The starting design was a 73-residue minibinder that laid two helices against a largely helical surface of its target, a bacterial DUF3015 domain-containing protein.

Target sequence: MKKILLTTSLFLTSLLPSYVSASEEAHQLAVCLTDSLNGKERKNLAKWIYLGMSTHSIIKPFSNVTEQDMDDTNRYVGALVTRLLTEDCPKQAKAAIEVGGQGAMENAFGIVGEVAMQELMAEPSVGNALGAFDKYLDQDKFDKAFQ

Starting design: MIEMVKEMIKILKDILESLKSQARAVEDAIANGEGGDLAEQERKAMALRLLIRFTEGNIRYLQRFLRRLEAAQ

Structure prediction before any mutation:
């Protein structure tokens, strides 16, 4: 009985998660990536979000994105990612890899996704388009429901 | 606005799961010596992992944005 319990306890200990790769170096890479993106590039990454979403089955019927549009933008993004990691932020990328491996460098790239979505949602025409539903809210029904 | 942002998050989560599935398939193919040109497959795997992180960033921003909208009501 005691030997079985010790074996089970040791086995459960081996299931503990691996080390977290978050680091100062990964943070410095994220800062460098953010600082290296200009306004035009942030807008092009926001466009890339739309192109990815345009392939989703709910959205695709409303999209006229062509294969050429997708290829042009993927070519642009491929070049941009290459420049960011090998020219703009090579020291920070190398430092992140040395501390936490490939995964640490890749994890820092999540900040680029945040910045791109922020650019998309900050565009006034997007807010205006989404906000237009307010004129179809039925105030009488709201007043009755929440009196 | 709140319901539209929730739907965007749901769509992005569906895309994220598809990307994760594709990444697993490519990584399994590499591990098993399948799928053709190794260098191309490794490049594809890295691109999928970067795209996964990018999409996770999109979702994190929208989740924060949603919380701000809900707090304003």
């Amino acid at each position: 009985m005691k030997k079985i319990l010790l074996t089970t306890s040791l086995f459960l200990t081996s299931l503990l998660p691996s080390y977290v790769s978050a680091s100062e170096e990964a943070h410095q890479l994220a800062v460098c990536l953010t600082d290296s993106l200009n306004g035009k590039e942030r807008k092009n990454l926001a466009k890339w979000i739309y192109l990815g979403m345009s392939t989703h089955s709910i959205i695709k019927p409303f999209s006229n994105v062509t294969e050429q549009d997708m290829d042009d933008t993927n070519r642009y993004v491929g070049a941009l990612v290459t420049r960011l990691l090998t020219e703009d932020c090579p020291k920070q990328a190398k430092a992140a890899i040395e501390v936490g491996g490939q995964g640490a460098m890749e994890n820092a790239f999540g900040i680029v996704g945040e910045v791109a979505m922020q650019e998309l949602m900050a565009e006034p025409s997007v807010g205006n388009a989404l906000g237009a539903f307010d004129k179809y809210l039925d105030q009488d029904k709201f007043d009755k429901a929440f009196q | 606005m709140i319901e539209m942002v929730k739907e965007m998050i749901k769509i992005l989560k569906d895309i994220l799961e598809s990307l994760k599935s594709q990444a697993r398939a490519v990584e399994d193919a590499i591990a098993n010596g399948e799928g053709g040109d190794l260098a191309e497959q490794e490049r594809k795997a890295m691109a999928l992992r970067l795209l996964i992180r990018f999409t996770e960033g999109n979702i994190r921003y929208l989740q924060r944005f949603l919380r701000r909208l809900e707090a304003a009501q």

The binder's first helix rested on target Met53, His56, Ile59, Met121 and Leu130. Its second helix set Phe54 in a hydrophobic patch around target Trp48 and Ile49, while its arginines paired with target Glu106 and Glu114. All structures and binding outcomes here were computed, and none was measured.

## Mutant 1: p.Asp14Asn

The predicted affinity of p.Asp14Asn, set against the starting design, came out far behind. Asp14, in the binder's first helix, had formed a hydrogen bond with target His56, and the mutant could not be placed reliably. Asparagine is similar in size but neutral, which suggested that the carboxylate mattered.

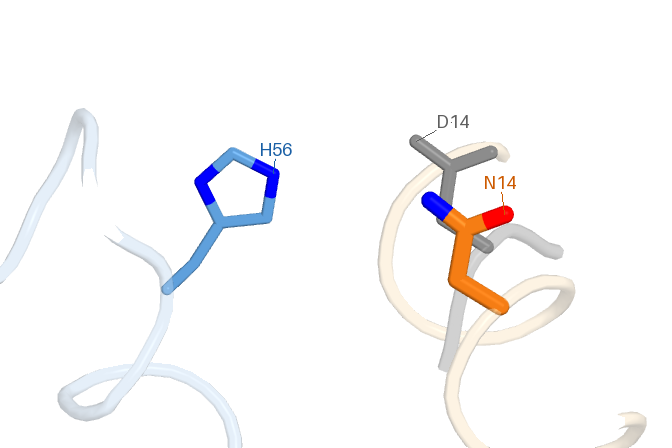
The p.Asp14Asn site beside target His56, with the old side chain gray, the new one orange and the target blue. Throughout, dashed lines are the polar contacts of just the one model drawn; the description keeps to bonds found in a majority of the models.

## Mutant 2: p.Met1Trp

After p.Met1Trp, the modelled affinity was lower than that of the starting design. The binder's N-terminal methionine had lain against target Leu130. No dependable bound arrangement emerged with tryptophan, whose rigid ring may have fitted less easily than a flexible chain.

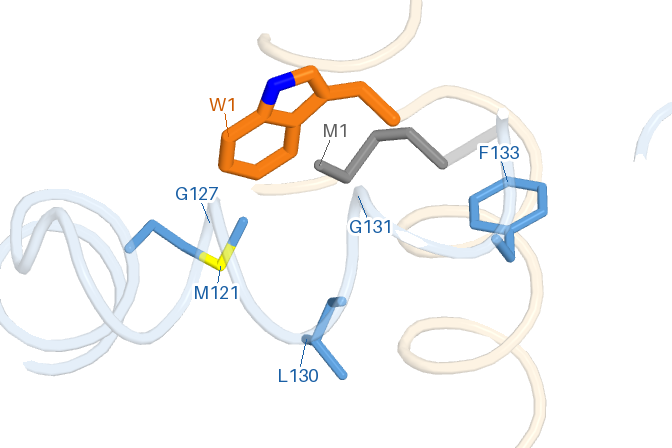
The p.Met1Trp site with target Gly127, Leu130 and Gly131.

## Mutant 3: p.Leu50Pro

The effect of p.Leu50Pro on the starting design's predicted binding was severely detrimental. Binder Leu50 had contacted target Glu106 and Phe109, and the mutant's position was uncertain. Proline lacks the backbone hydrogen needed for helical hydrogen bonding, so it probably distorted the second helix.

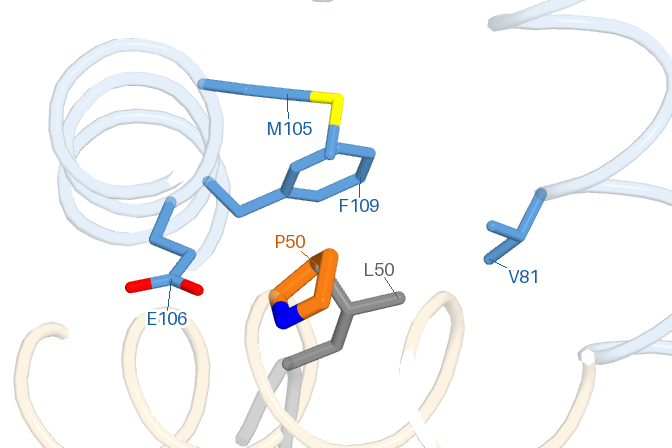
The p.Leu50Pro site with target Met105, Glu106 and Phe109.

## Mutant 4: p.Met4Lys

With the starting design as reference, p.Met4Lys was predicted to bind far worse. Met4, early in the binder's first helix, had touched target Leu130, but lysine gave no convincing complex. A positive charge may have been poorly accommodated there.

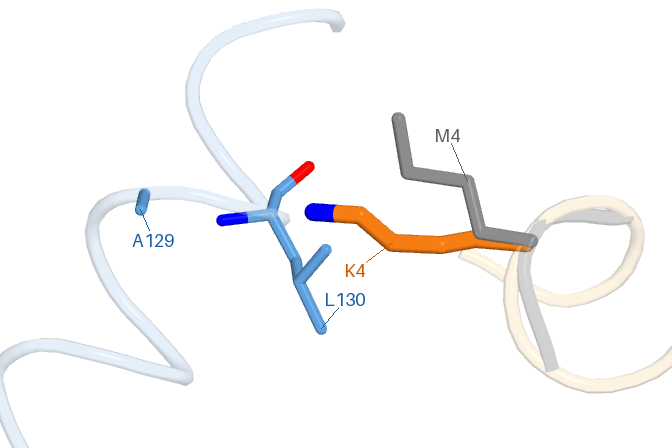
The p.Met4Lys mutant laid onto the earlier design's pose, beside target Ala129 and Leu130.

## Mutant 5: p.Leu51Met

The computed affinity of p.Leu51Met came out ahead of the starting design's. Like leucine, methionine at this second-helix position leaned on target Trp48, and binder Met8 gained contact with target Met117. A small adjustment in fit may have helped. This mutant became the best design so far.

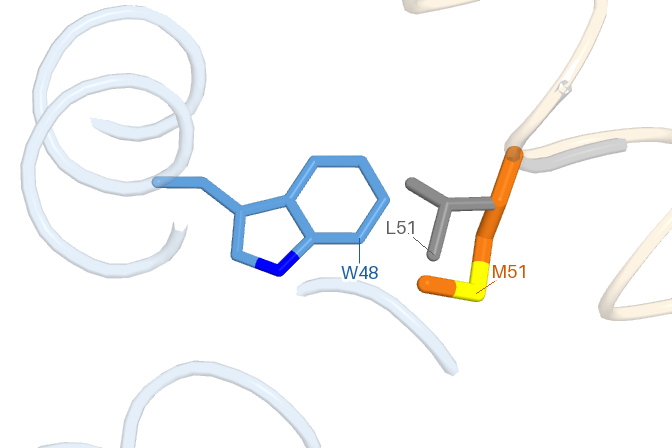
The p.Leu51Met site beside target Trp48.

## Mutant 6: p.Leu62Phe and p.Arg64His

After p.Leu62Phe and p.Arg64His, the expected affinity was far below that of the best design so far. Late in the binder's second helix, Leu62 had met target Met117 and Met121, while Arg64 had formed a salt bridge with target Glu114. The mutant had no reliable placement. Crowding by the ring, loss of the charge, or both could have been responsible.

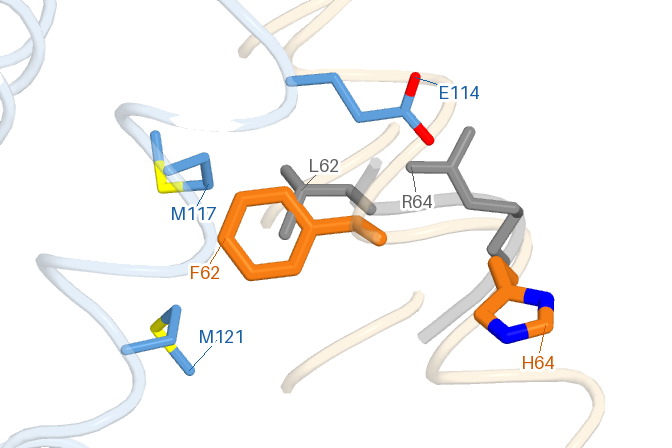
The p.Leu62Phe and p.Arg64His sites with target Glu114, Met117 and Met121.

## Mutant 7: p.Phe54Tyr and p.Asn58Asp

The joint effect of p.Phe54Tyr and p.Asn58Asp on modelled binding was strongly detrimental. Binder Phe54 had occupied the hydrophobic patch, and Asn58, a turn further along, had touched target Ile49 and Met117 and hydrogen-bonded to the backbone of target Gly113. No credible complex remained. Burying either a hydroxyl or a charge can be costly, but their effects were not separated.

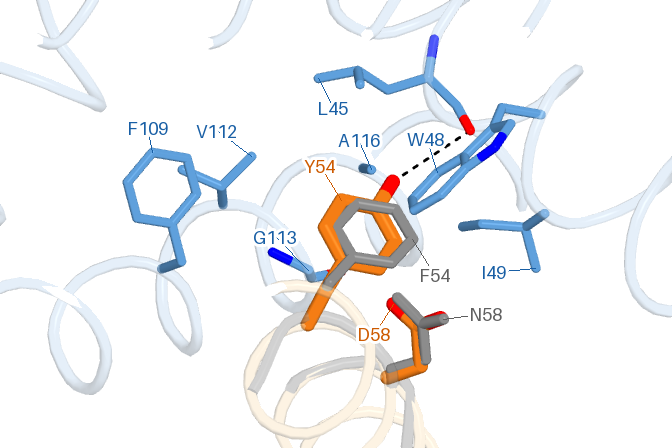
The p.Phe54Tyr and p.Asn58Asp sites with target Trp48, Ile49 and Gly113.

## Mutant 8: p.Phe54Gln

Compared with the best design so far, p.Phe54Gln was predicted to bind much worse. The binder's ring had nestled among target Trp48, Ile49, Phe109, Val112, Gly113 and Ala116, whereas glutamine left the binding mode unresolved. A smaller, polar side chain was probably a poor cover for this nonpolar surface.

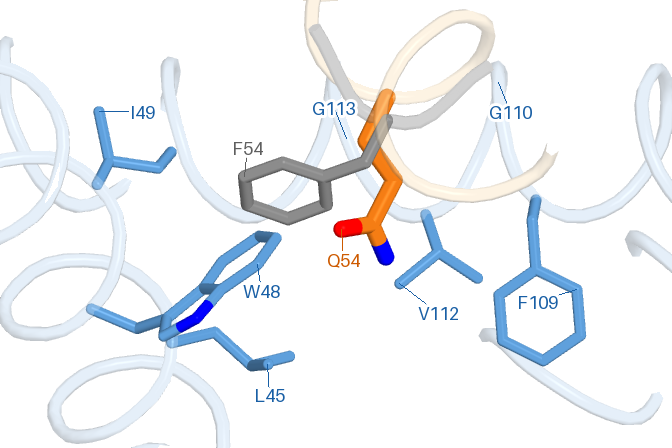
The p.Phe54Gln site with target Trp48, Ile49, Phe109 and Val112.

## Mutant 9: p.Tyr61Trp

The predicted affinity of p.Tyr61Trp, set against the best design so far, came out about even. Both rings reached from the second helix to target Glu114, Met117, Gln118 and Met121. The site apparently accepted a larger aromatic group without benefiting from it, and tyrosine was kept.

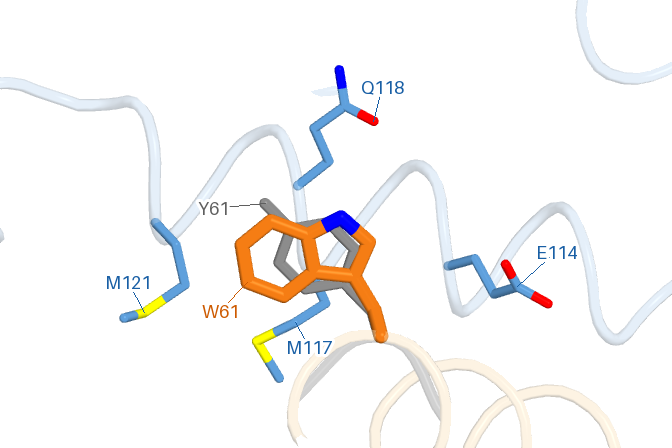
The p.Tyr61Trp site with target Glu114, Met117, Gln118 and Met121.

## Mutant 10: p.Gly57Pro

After p.Gly57Pro, the computed affinity was far lower than that of the best design so far. Gly57, within the binder's second helix, had only grazed target Gly110, Gly113 and Glu114. Proline yielded no trustworthy complex, perhaps because it bent the helix or crowded this close approach.

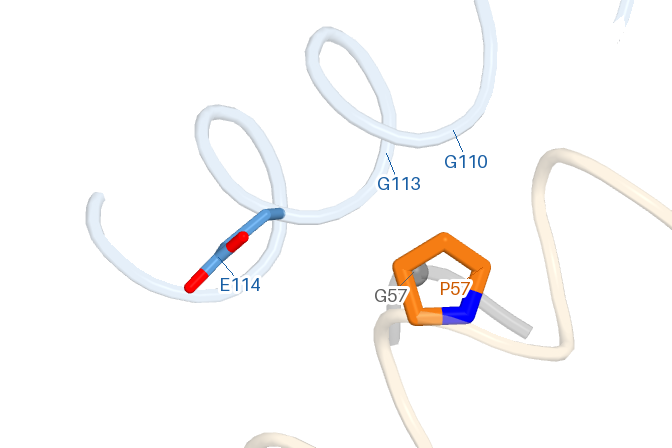
The p.Gly57Pro site with target Gly110, Gly113 and Glu114.

## Mutant 11: p.Arg53Lys

The effect of p.Arg53Lys on predicted binding was roughly neutral. Lysine preserved this second-helix residue's contacts with target Glu106 and Asn107, including the hydrogen bond to Asn107, although binder Met8 lost touch with target Met121. Either long, positive side chain seemed to suit the site, and arginine stayed.

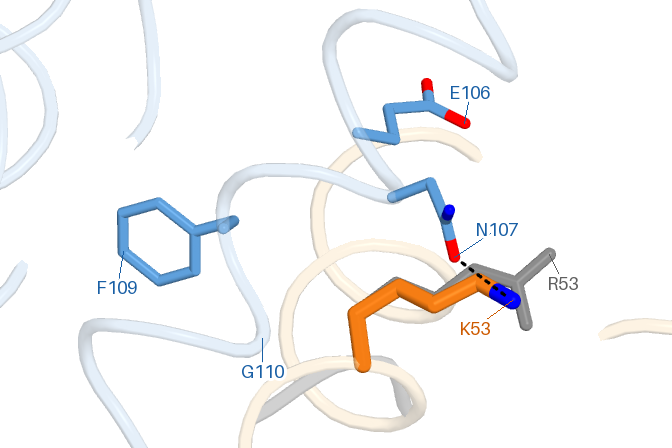
The p.Arg53Lys site with target Glu106 and Asn107.

## Mutant 12: p.Leu50Ile

Relative to the best design so far, p.Leu50Ile was predicted to bind better. Isoleucine kept leucine's contacts with target Glu106 and Phe109, and binder Met46 now reached Glu106 too. Moving the side chain's branch point may have refined the local fit. The mutation was carried forward alongside p.Leu51Met.

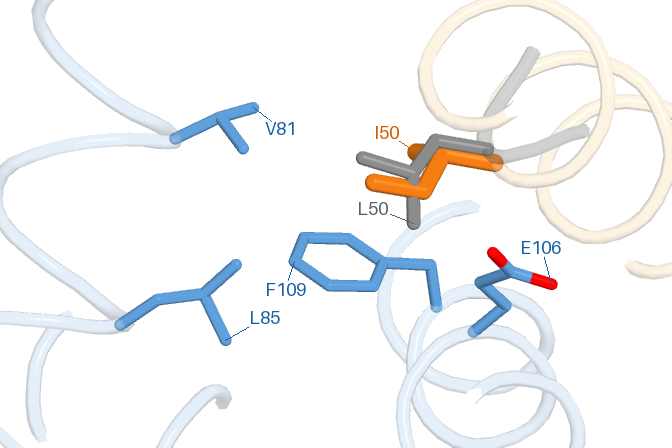
The p.Leu50Ile site with target Val81, Leu85, Glu106 and Phe109.

## Mutant 13: p.Met4Glu

The modelled affinity of p.Met4Glu came out about level with the best design so far. Glutamate retained methionine's contact with target Leu130 and also reached target Phe133. Given the earlier lysine result, the position appeared to tolerate a negative charge more readily than a positive one. Methionine remained in place.

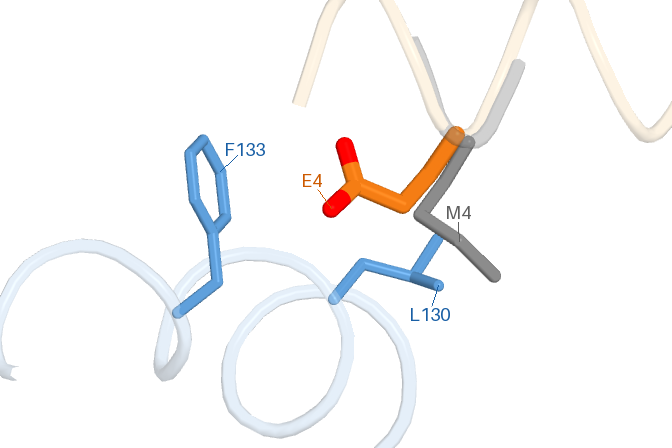
The p.Met4Glu site with target Leu130 and Phe133.

## Mutant 14: p.Phe54Tyr and p.Asn58Met

After p.Phe54Tyr and p.Asn58Met, the predicted affinity fell far below that of the best design so far. The mutant could not be positioned with confidence. Tyrosine may have brought an unwelcome hydroxyl into the hydrophobic patch, and methionine's side chain could not replace asparagine's hydrogen bond to target Gly113. Neither mutation was tested alone.

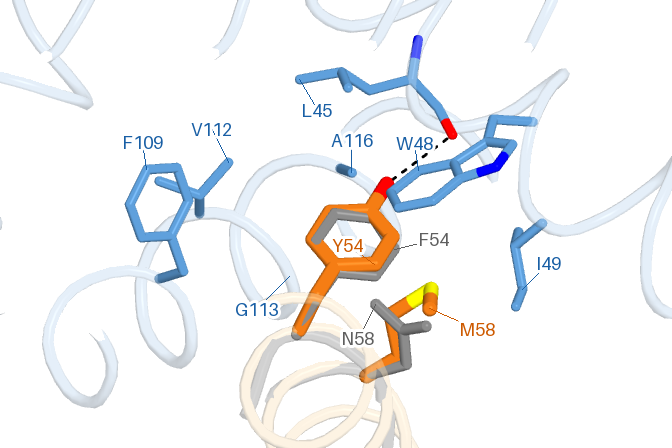
The p.Phe54Tyr and p.Asn58Met sites with target Trp48, Ile49 and Gly113.

## Mutant 15: p.Met4Glu and p.Met51Asp

The combined effect of p.Met4Glu and p.Met51Asp on computed binding was favorable. Binder Glu4 again touched target Leu130 and Phe133, binder Asp51 kept methionine's contact with target Trp48, and binder Met1 gained contact with target Gly131. Since p.Met4Glu alone had been about neutral, the gain probably arose from Asp51 or from the pairing, though the contacts did not explain why. Both mutations entered the best design so far.

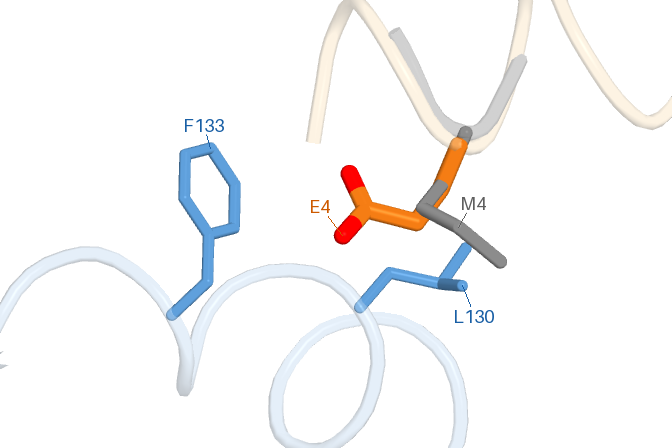
The p.Met4Glu site of the double mutant, with target Leu130 and Phe133.

## Mutant 16: p.Arg53Tyr

Against the best design so far, p.Arg53Tyr was predicted to bind far worse. Arginine had contacted target Glu106 and Asn107, whereas tyrosine lay against target Met105, Glu106 and Phe109. Binder Arg49 gained contact with target Gln102, but binder Met46 lost target Met105 and Glu106, and binder Met1 lost target Gly131. Binder Glu56 also came close to target Glu106, suggesting that repulsion between like charges compounded the disturbed packing.

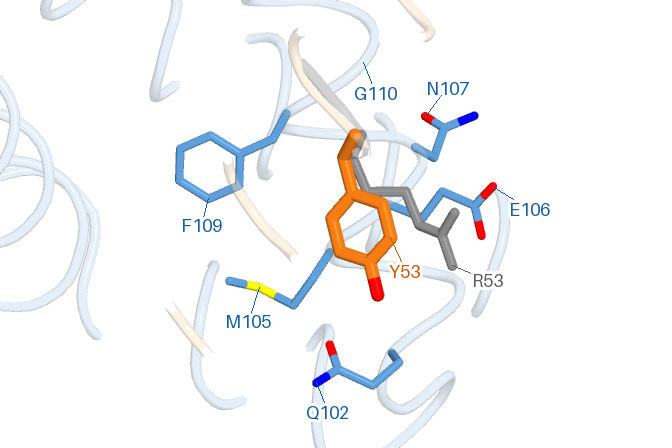
The p.Arg53Tyr site with target Met105, Glu106, Asn107 and Phe109.

## Mutant 17: p.Gly57Trp

The expected affinity of p.Gly57Trp, set against the best design so far, came out far behind. Glycine had lightly brushed target Gly110, Gly113 and Glu114, and tryptophan produced no reliable bound structure. Together with the proline result, this suggested that the helices met too closely here to admit added bulk.

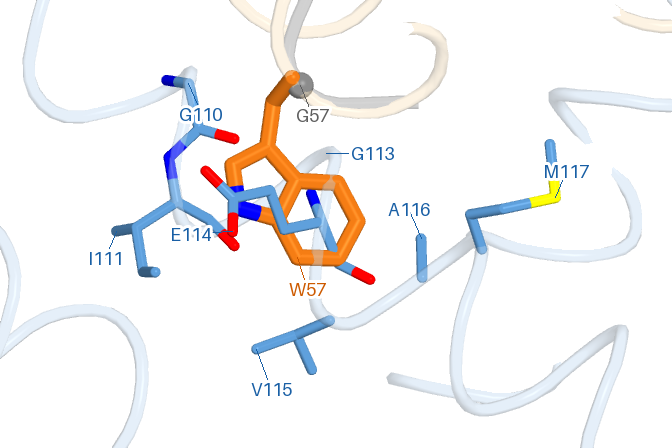
The p.Gly57Trp mutant laid onto the earlier design's pose, with target Gly110, Gly113 and Glu114.

## Mutant 18: p.Arg53Ser and p.Tyr61Leu

After p.Arg53Ser and p.Tyr61Leu, the modelled affinity was much lower than that of the best design so far. Binder Arg53 had reached target Glu106 and Asn107, and binder Tyr61 had covered target Glu114, Met117, Gln118 and Met121. The mutant's placement was uncertain. Both replacements were smaller, and the lost charge, the lost ring or both may have mattered.

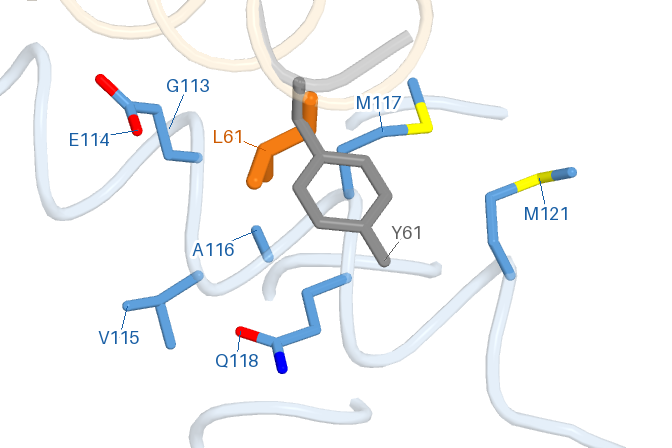
The p.Tyr61Leu site, with the mutant laid onto the earlier design's pose beside target Glu114, Met117, Gln118 and Met121.

## The final design and the target's preferences

Mutant 15 was the best overall and was predicted to bind far better than the starting design, from which it differed by p.Met4Glu, p.Leu50Ile and p.Leu51Asp.

Final design: MIEEVKEMIKILKDILESLKSQARAVEDAIANGEGGDLAEQERKAMALRIDIRFTEGNIRYLQRFLRRLEAAQ

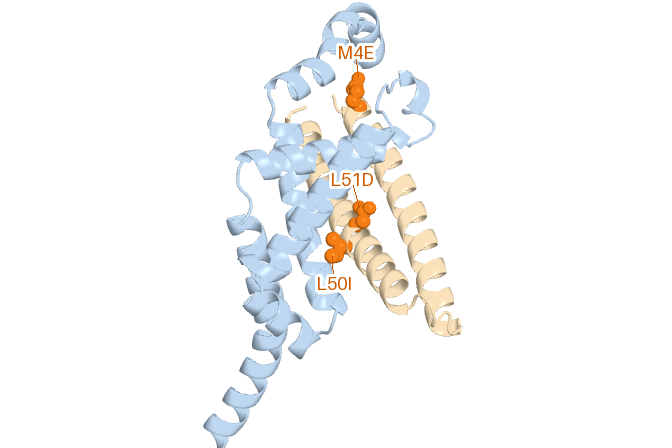
The whole final complex, with the target pale blue, the binder pale orange and the side chains that differ from the start as orange spheres.

The predictions favored a hydrophobic center, with binder Phe54 against target Trp48 and Ile49, isoleucine at binder position 50 against target Phe109, and tyrosine or tryptophan at 61 over target Met117 and Met121. Glycine at 57 appeared to let the helices approach closely. Around this center, they favored binder Asp14 facing target His56 and arginine or lysine at 53 beside target Glu106. The binder also retained Leu62, the hydrogen bond from Asn58, and salt bridges from Arg49, Arg60 and Arg64, although no mutant isolated their contributions. Binder position 4 accepted methionine or glutamate, and aspartate at 51 was favored in the presence of Glu4.

The predictions argued against proline at binder positions 50 and 57, tryptophan at 1 and 57, lysine at 4, asparagine at 14, tyrosine at 53 and glutamine at 54. They likewise favored leaving the pairs 54 and 58, 62 and 64, and 53 and 61 intact over the double replacements tried.